# A minibinder against an IPT/TIG domain-containing protein from Acidobacteriota

The target is an IPT/TIG domain-containing protein from Acidobacteriota, and the binder is a 93-residue minibinder.

Target sequence: MRIITVLLAVLMGSGCGAGNGKRPLGAMFSSAVVVPAITALSPTSVPVNSVPFMMTVNGTNFGTDAIVFWNGIPQKTTVITPQQLVVAITDADLTDSGLVHIFVRTGGQNSNTADFVVTAQ

Starting design: GYRVKIYMEENRSNRLVFRKEYDLDPGETRDVDIDGRGYSEILAFVEDKDDGLPDAFLRIDLKDDNPNSARYRIRFTVDEDDNVDIDYEVEPN

Folding the sequences together gives this model.
């Protein structure tokens, strides 16, 4: 059970490279490349040192593996529908004012970048 | 070059916390052992150091609040052709 089960888990584990960004694998299934897109953020800004909140990301082609990146830092992301994500923004994310670049990664693809602003008060 | 990053969520905290990073060169493999006790998610990815964008990505949902939960060995591979892969295995505690 123990070691042999671990071997089976490896076989089913990561499924090697599914959704990896550099996966070229000669068209074995020739699936269409589906690129996610961000169309809106809600809110689009909060003051510096605001309390933690949940940000809504609206868009298209969000898979169940979608993760939102906040200036390159991954955030806890909940997929509501293929068109809507809810993202936990923490107090640590809000300690410095400035422009925040937001993108979504899903299905081995990165979305366009959307802007969020942490205002200086 | 490439950089591996690992974030983890403590049990349902809604906060992914940075845990580790390593550099990788083409042709390298790195194994990282993670004790899953007290965590609800592992997020592991490889980014290209030149543009800082993630090239490979693994999300492991740990539905385990049991202190005897499994250990995870995550394997990061960059081959000589810059193919990036992340795999893992689960070990008994």

The structures described here, and the verdicts on each trial, come from computation and not from binding experiments; whether any design binds in reality is unknown.

In the starting pose, the binder lays strands 1, 2, 4 and 5, plus the loop before strand 5, against the target. The centre is greasy: the binder's Leu43, Phe45 and Phe57 cover the target's Ile67, Phe69 and Pro74, while Tyr7 rests on Ile73 and Pro74. In the loop, Leu53 meets Phe103, and Pro54 sits among Phe69, Phe103 and Arg105. Charge frames this patch. Binder Glu9 and Glu41 form salt bridges with target Lys76, and Arg15 forms one with Asp91. Arg59 uses its side chain to hydrogen-bond to the backbone of Ala66 and Thr77. This design is the first incumbent.

## Trial 1: positions 5, 54 and 63

The mutations are Lys5 to Tyr (strand 1), Pro54 to Ile (loop) and Lys63 to Asp (loop). Together they are predicted to be strongly harmful, and the incumbent stays. The model no longer settles on a believable docked arrangement. Lys5 and Lys63 have no lasting contact to lose, whereas Pro54 touches Phe69, Phe103 and Arg105 and hydrogen-bonds to Arg105 through its backbone. Ile is also greasy but lacks the rigid Pro ring, which may matter in this loop; the trial does not isolate it.

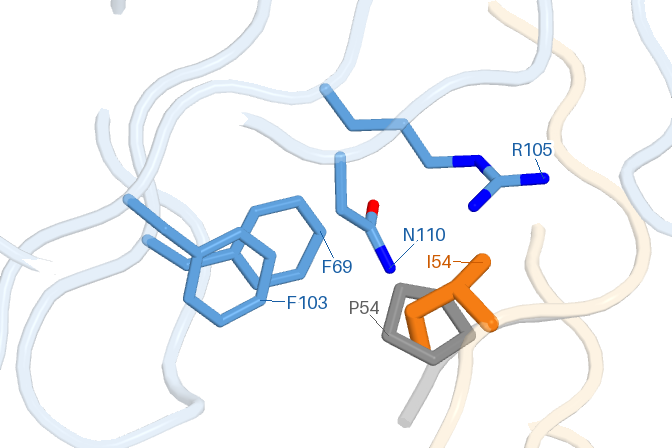
Close-up of Pro54 to Ile, with the old side chain gray, the new one orange and target residues Phe69, Phe103, Arg105 and Asn110 blue, the variant being laid onto the earlier pose. The close-ups each come from a single predicted structure, whose polar contacts are dashed; the text goes by what most predictions agree on, which may be fewer bonds.

## Trial 2: positions 15, 59 and 83

Here the mutations are Arg15 to Lys (strand 2), Arg59 to Gln (strand 5) and Asn83 to Gln (strand 7). The variant is expected to be a much weaker binder than the incumbent, which is retained. No trustworthy interface remains. Arg15 had been bonded to target Thr90 and Asp91, and Arg59 to the backbone of Ala66 and Thr77; Asn83 only grazed Lys22. Lys keeps the positive charge at 15, but Gln is shorter than Arg and uncharged, so it may not replace Arg59's bonds.

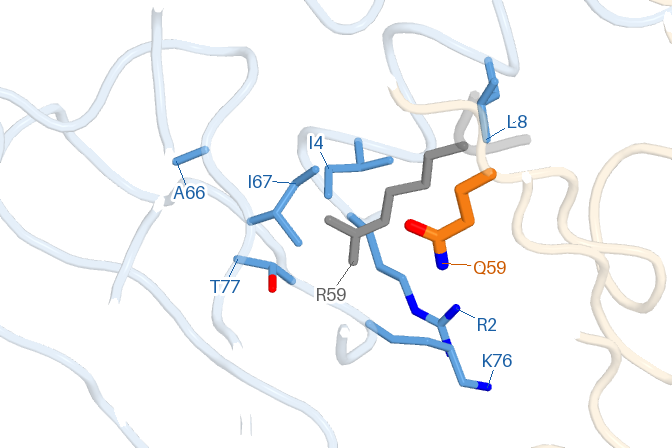
Close-up of Arg59 to Gln near target residues Ala66, Ile67, Lys76 and Thr77.

## Trial 3: positions 16, 56 and 59

Leu16 to Gln (strand 2), Ala56 to His and Arg59 to Leu (both strand 5) are tested together. The set is predicted to be highly deleterious, so nothing is carried forward. Again the docking prediction falls apart. Leu16 had covered the target's Pro74, Gln75 and Lys76, while Ala56 had only a slight touch on Arg105. A likely contributor is Leu59, whose side chain cannot hydrogen-bond as Arg59 did to the backbone of Ala66 and Thr77.

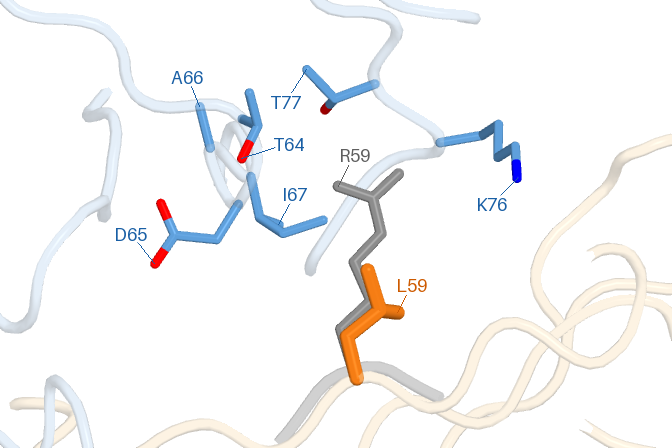
Close-up of Arg59 to Leu near target residues Ala66, Ile67, Lys76 and Thr77, with the variant laid onto the earlier pose.

## Trial 4: positions 7, 56 and 85

The trial combines Tyr7 to Arg (strand 1), Ala56 to Gly (strand 5) and Asp85 to Ser (strand 7). It is predicted to diminish binding severely, leaving the incumbent in place. The variant has no reliable pose. Of the three sites, only Tyr7 had a substantial contact, its ring lying against target Ile73 and Pro74; Ala56 and Asp85 merely brushed Arg105 and Cys16. Arg puts a charge where an aromatic ring met greasy residues, which is probably a poor exchange.

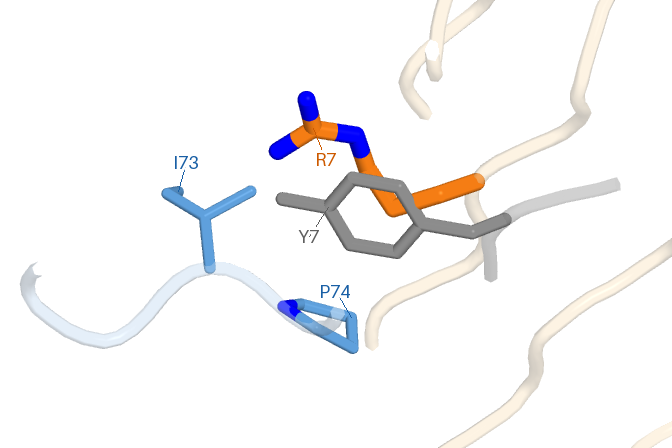
Close-up of Tyr7 to Arg beside target residues Ile73 and Pro74.

## Trial 5: positions 53, 55 and 92

Leu53 to His (loop), Asp55 to Val (strand 5) and Pro92 to Arg (strand 7) make up this variant. It is expected to be a far weaker binder, and the incumbent survives unchanged. Once more, the interface cannot be placed with confidence. Leu53 had rested on target Phe103, and Asp55 had bonded to Arg105 through its backbone, which Val also possesses. Pro92 had no steady contact. The more polar His may suit Phe103 less well than Leu, although the cause is not isolated.

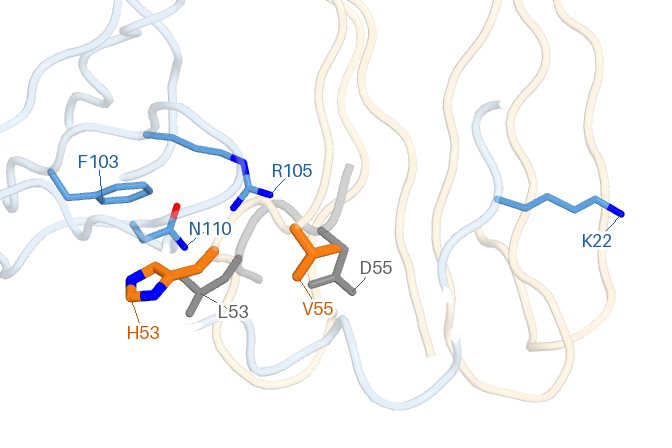
Close-up of Leu53 to His and Asp55 to Val near target residues Lys22, Phe103, Arg105 and Asn110.

## Trial 6: positions 14, 16 and 59

The mutations are Asn14 to Gln and Leu16 to Asn, both in strand 2, and Arg59 to Glu in strand 5. Their combined effect is predicted to be very harmful; the incumbent holds. The modelled complex loses its definition. All three sites had touched the target: Asn14 at Ala88, Leu16 at Pro74, Gln75 and Lys76, and Arg59 at Ile67 and the neighbouring backbone. Glu is shorter than Arg and oppositely charged, so it is unlikely to stand in for Arg59.

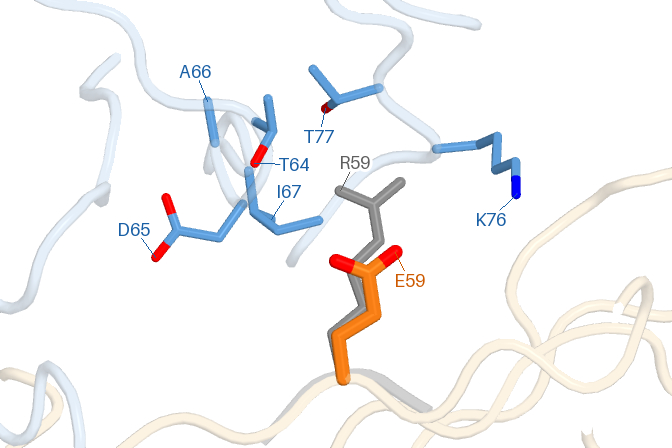
Close-up of Arg59 to Glu near target residues Asp65, Ala66, Lys76 and Thr77, with the variant laid onto the earlier pose.

## Trial 7: positions 9, 57 and 87

Glu9 to Ala (strand 1), Phe57 to Tyr (strand 5) and Asp87 to Glu (strand 7) come next. The set is predicted to be neutral overall, and the incumbent is kept. Ala9 still touches target Lys76 but gives up the salt bridge. Tyr57 keeps Ile67, loses Arg105 and gains hydrogen bonds to Asp65, including its backbone. The pose shifts, and Leu43 leaves Pro74, Leu53 leaves Phe103 and Asp55 loses its backbone bond to Arg105. The new polar contacts may roughly offset these losses. Position 87 has no steady contact either way.

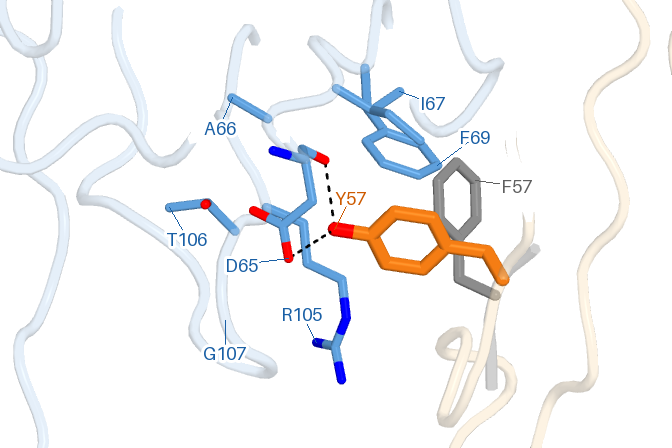
Close-up of Phe57 to Tyr near target residues Asp65, Ile67, Phe69 and Arg105.

## Trial 8: positions 83, 84 and 91

This trial changes only strand 7: Asn83 to Ser, Val84 to Leu and Glu91 to Trp. The variant is predicted to be deleterious, by a clear margin, and is not adopted. A dependable pose is missing here too. Beforehand, Asn83 only skimmed target Lys22, and Val84 and Glu91 had no lasting contact. The contacts therefore do not explain the loss; an effect on the binder's own fold is possible but not shown.

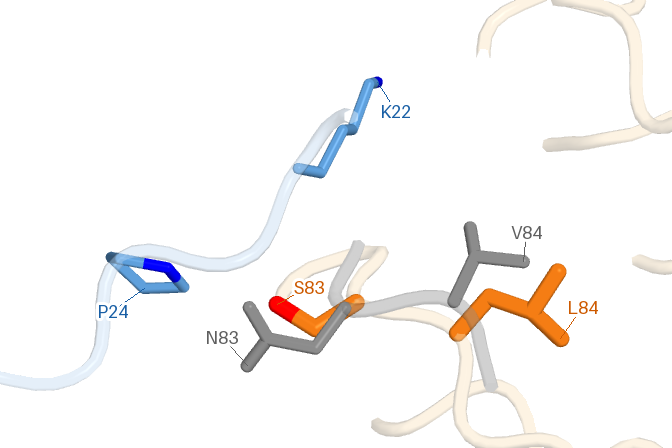
Close-up of Asn83 to Ser and Val84 to Leu near target residues Lys22 and Pro24, with the variant laid onto the earlier pose.

## Trial 9: positions 2, 16 and 90

The mutations are Tyr2 to Ala (strand 1), Leu16 to Glu (strand 2) and Val90 to Tyr (strand 7). They are predicted to diminish binding greatly, and the incumbent remains. The binder is no longer confidently placed on the target. Only Leu16 had been in contact, with target Pro74, Gln75 and Lys76. A negative Glu might be expected to attract Lys76, yet any such benefit does not rescue the combination. The contacts cannot say which mutation does the damage.

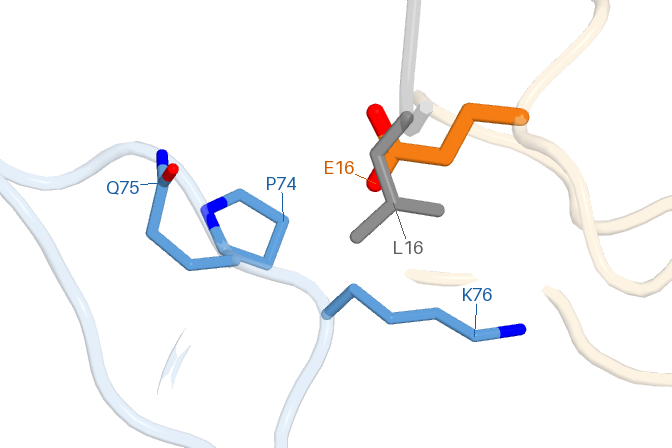
Close-up of Leu16 to Glu beside target residues Pro74, Gln75 and Lys76.

## Trial 10: positions 57, 82 and 89

Phe57 to Leu (strand 5), Asp82 to Gly and Glu89 to Asp (both strand 7) are combined. The set is predicted to boost binding strongly, and all three mutations pass into a new incumbent. Leu57 keeps Phe57's contacts with target Ile67 and Arg105 and adds Phe69. Positions 82 and 89 touch nothing steadily before or after. The pose shifts, at the cost of Asn14's contact with Ala88 and Glu41's salt bridge with Lys76. The smaller, still greasy Leu may fit this patch better, though the trial does not separate it from its companions.

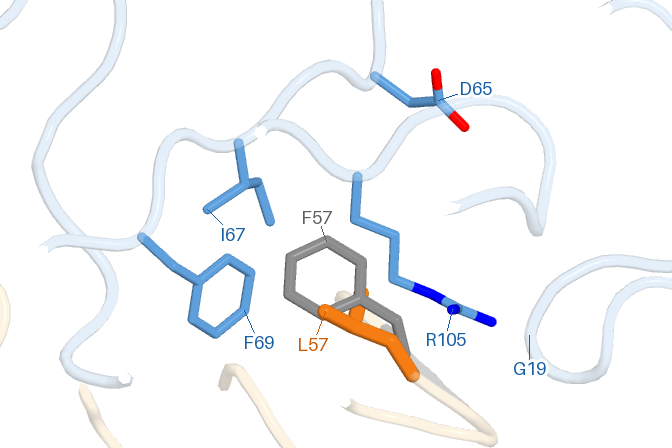
Close-up of Phe57 to Leu near target residues Asp65, Ile67, Phe69 and Arg105.

## Trial 11: positions 15, 57 and 59

Against the new incumbent, the mutations are Arg15 to Glu (strand 2), Leu57 to Phe and Arg59 to Ala (both strand 5). The result is expected to be a much weaker binder, so the incumbent stands. Its pose cannot be trusted. Arg15 had touched target Thr90, Leu57 had covered Ile67, Phe69 and Arg105, and Arg59 had rested on Ile67. Glu brings a negative charge to a region containing target Asp91, a plausible source of repulsion, but all three sites had contacts to lose.

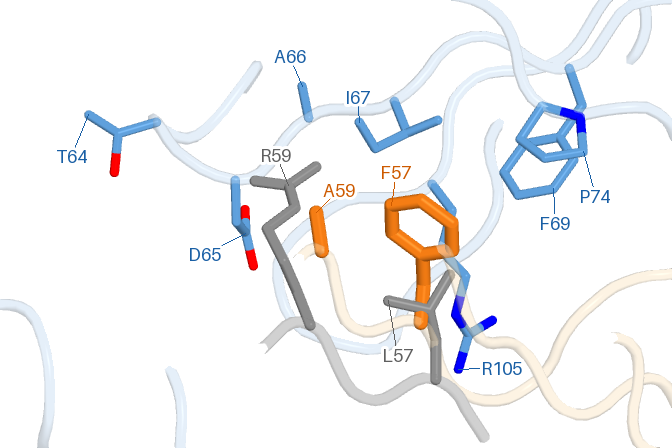
Close-up of Leu57 to Phe and Arg59 to Ala near target residues Ala66, Ile67, Phe69 and Arg105.

## Trial 12: positions 53, 54 and 57

Leu53 to Arg and Pro54 to Arg, in the loop, join Leu57 to Gln in strand 5. The trio is predicted to be harmful, plainly though not drastically, and is dropped. The binder takes up a different pose. Arg53 leaves Phe103 for slight touches on Arg105, Gly108 and Gln109. Arg54 keeps Phe69 and Arg105 but loses Phe103 and Asn110. Gln57 hydrogen-bonds to the backbone of Asp65 and Arg105 while abandoning Ile67 and Phe69. Crowding two positive side chains near target Arg105 probably costs something.

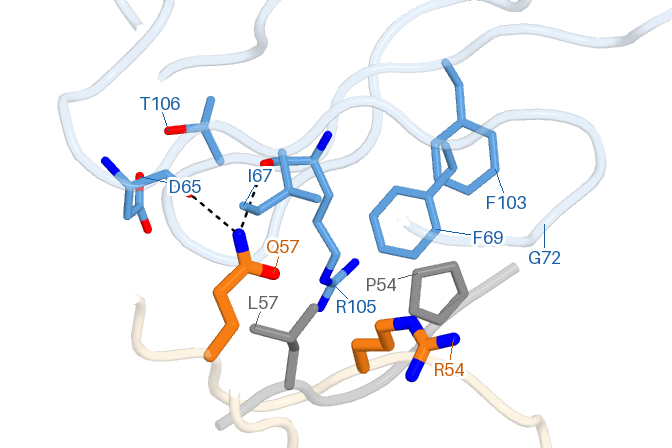
Close-up of Pro54 to Arg and Leu57 to Gln near target residues Asp65, Ile67, Phe69, Phe103 and Arg105.

## Trial 13: positions 7, 43 and 53

The mutations are Tyr7 to Phe (strand 1), Leu43 to Phe (strand 4) and Leu53 to Arg (loop). This variant is predicted to be severely deleterious, and the incumbent stays. Yet Phe7 still meets target Ile73 and Pro74, and Phe43 still meets Ile67 and Pro74. Arg53 stays on Phe103 and adds a side-chain bond to the backbone of Ser111. Elsewhere, Asn14 regains Ala88 and Glu41 regains its salt bridge with Lys76, but binder Arg59 now lies close to that same positive Lys76. This like-charge pairing may hurt, though it hardly seems enough to explain so large a loss.

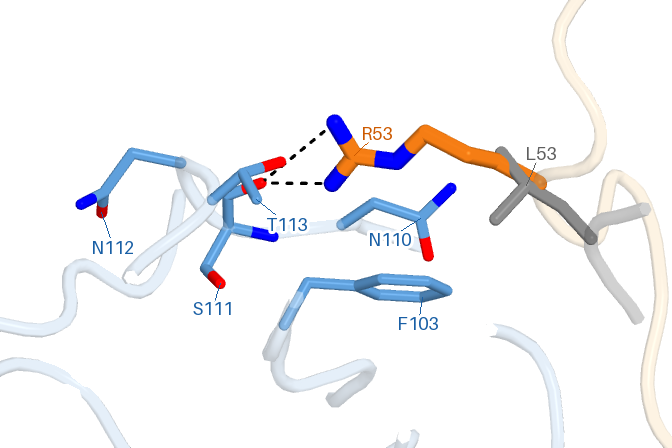
Close-up of Leu53 to Arg near target residues Phe103, Asn110 and Ser111.

## Trial 14: positions 16, 45 and 53

Leu16 to Phe (strand 2), Phe45 to His (strand 4) and Leu53 to Ile (loop) are tried together. The variant is expected to bind far more weakly than the incumbent, which is retained. Phe16 gives up target Pro74 while touching Gln75 and Lys76. His45 loses both Phe69 and Pro74, and Ile53 swaps Phe103 for a faint touch on Asn110. Tyr7 also leaves Ile73, and Pro54 loses Asn110. Glu41 does regain its salt bridge with Lys76, but Arg59 moves near that residue as well. Replacing Phe45 with a more polar ring may weaken the greasy centre.

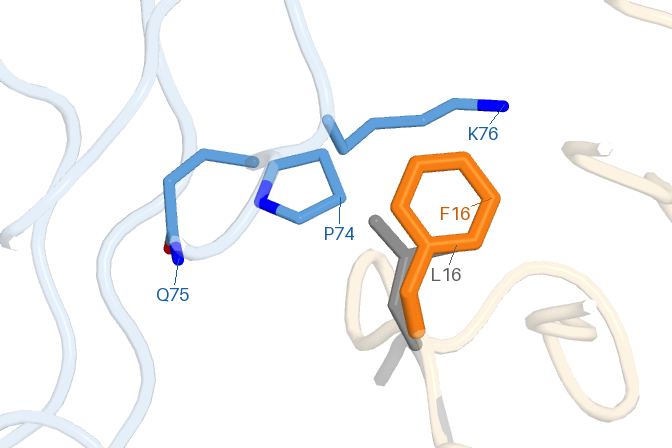
Close-up of Leu16 to Phe near target residues Pro74, Gln75 and Lys76, with the old binder laid onto the new pose.

## Trial 15: positions 7, 45 and 53

This set is Tyr7 to Pro (strand 1), Phe45 to Val (strand 4) and Leu53 to Met (loop). It is predicted to diminish binding heavily, and the incumbent is unchanged. Pro7 keeps only a trace of contact with target Pro74, and Val45 loses Phe69 and Pro74 altogether. Met53 still covers Phe103. Leu16 gains Lys76, Phe18 gains Pro74 and Glu41 regains its salt bridge, while Pro54 loses Asn110. Both ring losses, at 7 and 45, probably leave the greasy patch undercovered.

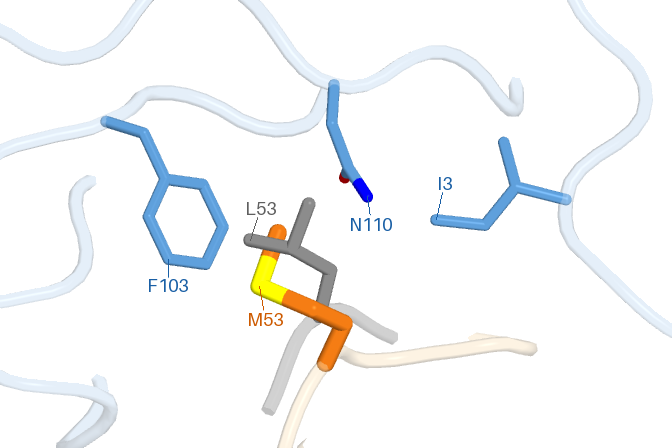
Close-up of Leu53 to Met near target residues Ile3, Phe103 and Asn110.

## Trial 16: positions 16, 22 and 43

The mutations are Leu16 to Lys and Tyr22 to Lys, both in strand 2, and Leu43 to Tyr in strand 4. Together they are predicted to be helpful by a clear margin, and all three join the incumbent. Lys16 exchanges target Pro74 for Ile73 while keeping Gln75. Tyr43 retains Ile67 and Pro74, and position 22 has no steady contact. In the shifted pose, Arg15 gains Ala92, and Lys76 trades its salt bridge with Glu9 for one with Glu41. Lys has a long greasy stem with a charged tip, which may suit a partly exposed site, but no mutation is isolated.

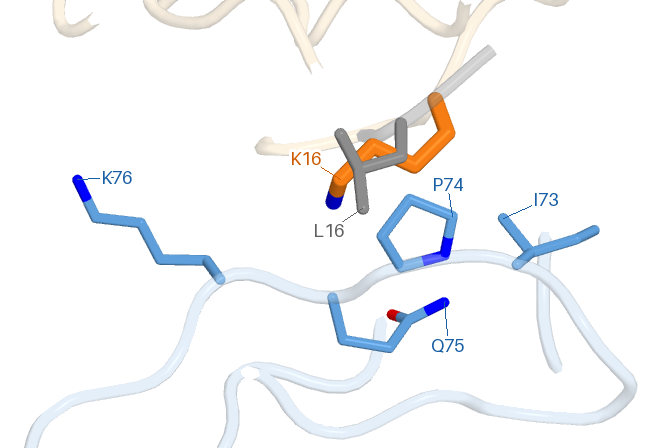
Close-up of Leu16 to Lys near target residues Ile73, Pro74, Gln75 and Lys76, with the old binder laid onto the new pose.

## Trial 17: positions 36, 54 and 57

Gly36 to Ala and Pro54 to Val, in loops, accompany Leu57 to Phe in strand 5. The combination is predicted to be clearly harmful, and the incumbent is kept. Val54 preserves most of Pro54's contacts, including the backbone bonds to target Arg105 and Asn110, but no longer touches Asn110's side. Phe57 keeps Ile67 and Phe69 and trades Arg105 for Pro74. Position 36 touches nothing. Around them, Tyr7 loses Pro74 and Leu53 loses Phe103. The bulkier Phe may be displacing its neighbours, though Val54 could contribute.

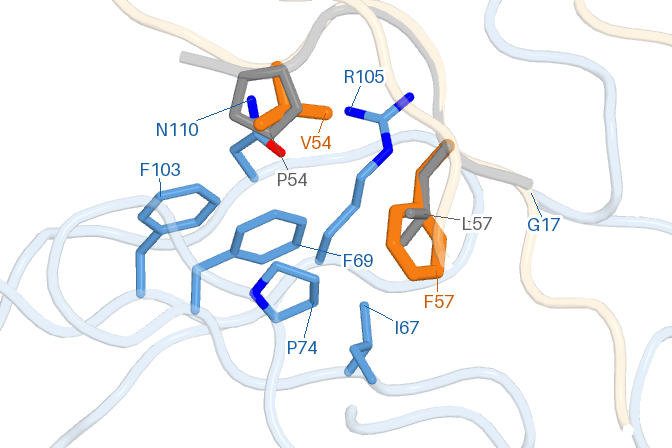
Close-up of Pro54 to Val and Leu57 to Phe near target residues Ile67, Phe69, Phe103 and Arg105, with the old binder laid onto the new pose.

## Trial 18: positions 15, 16 and 57

Arg15 to Asp and Lys16 to Asp, in strand 2, are paired with Leu57 to Phe in strand 5. This variant is predicted to be profoundly harmful, so the incumbent stays. No credible pose is left. Arg15 had touched target Thr90 and Ala92 and formed a salt bridge with Asp91; Lys16 had lain on Ile73 and Gln75. Asp at 15 would set negative against negative at Asp91, a likely source of repulsion, but the other two mutations may share the blame.

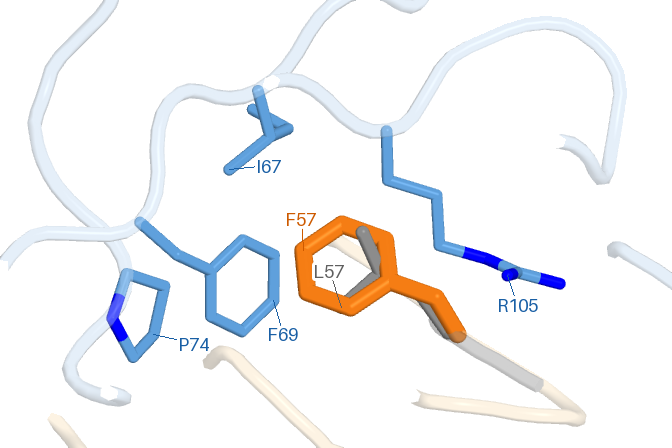
Close-up of Leu57 to Phe near target residues Ile67, Phe69, Pro74 and Arg105, with the variant laid onto the earlier pose.

## Trial 19: positions 9, 58 and 84

The mutations are Glu9 to Ser (strand 1), Leu58 to Tyr (strand 5) and Val84 to Ile (strand 7). The set is expected to be a much weaker binder, and the incumbent is not replaced. The docked arrangement is lost. Glu9 had touched target Lys76, but Leu58 and Val84 had no steady contact. Since Ala at 9 is tolerated in a neutral combination, losing Glu9 alone seems an unlikely cause. The contacts leave the result unexplained.

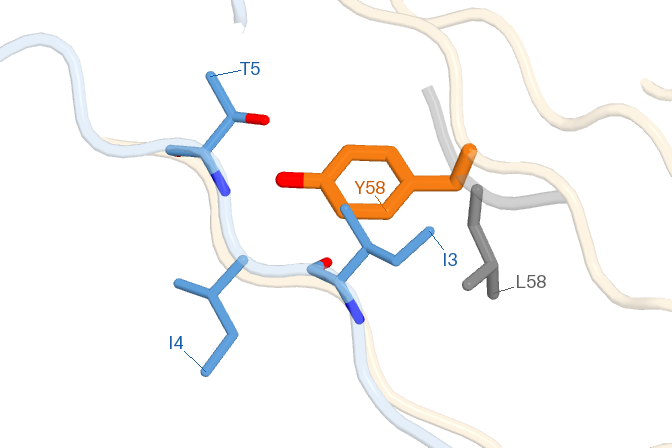
Close-up of Leu58 to Tyr near target residues Ile3, Ile4 and Thr5, with the variant laid onto the earlier pose.

## The final design

The overall best is the incumbent set in trial 16. It carries Leu16 to Lys, Tyr22 to Lys, Leu43 to Tyr, Phe57 to Leu, Asp82 to Gly and Glu89 to Asp, and is predicted to be a far stronger binder than the starting design.

Final design: GYRVKIYMEENRSNRKVFRKEKDLDPGETRDVDIDGRGYSEIYAFVEDKDDGLPDALLRIDLKDDNPNSARYRIRFTVDEDGNVDIDYDVEPN

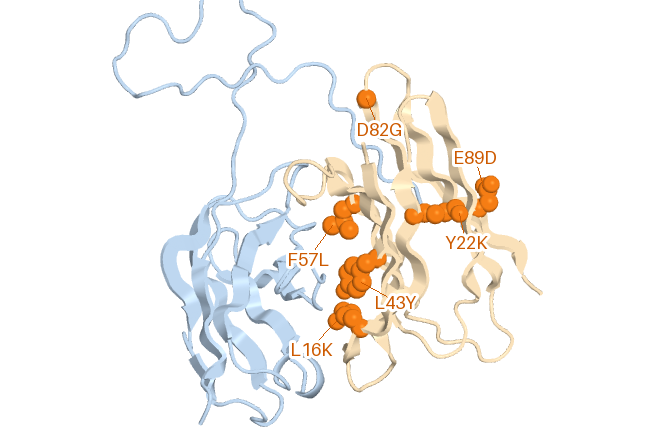
The whole final complex, with the target pale blue, the binder pale orange and the side chains that differ from the start shown as orange spheres.

## What this target wants from a binder

The predictions favor a greasy centre with charges at its rim. Against target Ile67, Phe69, Ile73 and Pro74, they favor Tyr at 7, Tyr at 43, Phe at 45 and Leu at 57. His or Val at 45 loses contact entirely. At 57, Tyr appears in a neutral set, while Gln and a return to Phe appear only in losing ones. In the loop, Leu53 and Pro54 are best left alone: every set that changes either fares worse, even when contacts with Phe103 or Arg105 survive.

At the rim, Arg15 suits target Asp91, and acidic replacements are best avoided; even Lys there sits in a failing set. Glu41 pairs with Lys76 and is never tested by mutation, while Glu9 looks less essential. Position 16 favors Lys over the Gln, Asn, Glu and Phe tried, always in company. Arg59 fails to tolerate replacement in any set tried, but it has no listed contact in the final pose, so its role stays uncertain.

Positions away from the target are not automatically safe, as the strand 7 changes in trial 8 show. Because every trial combines mutations, these preferences are leads to test singly, not settled rules.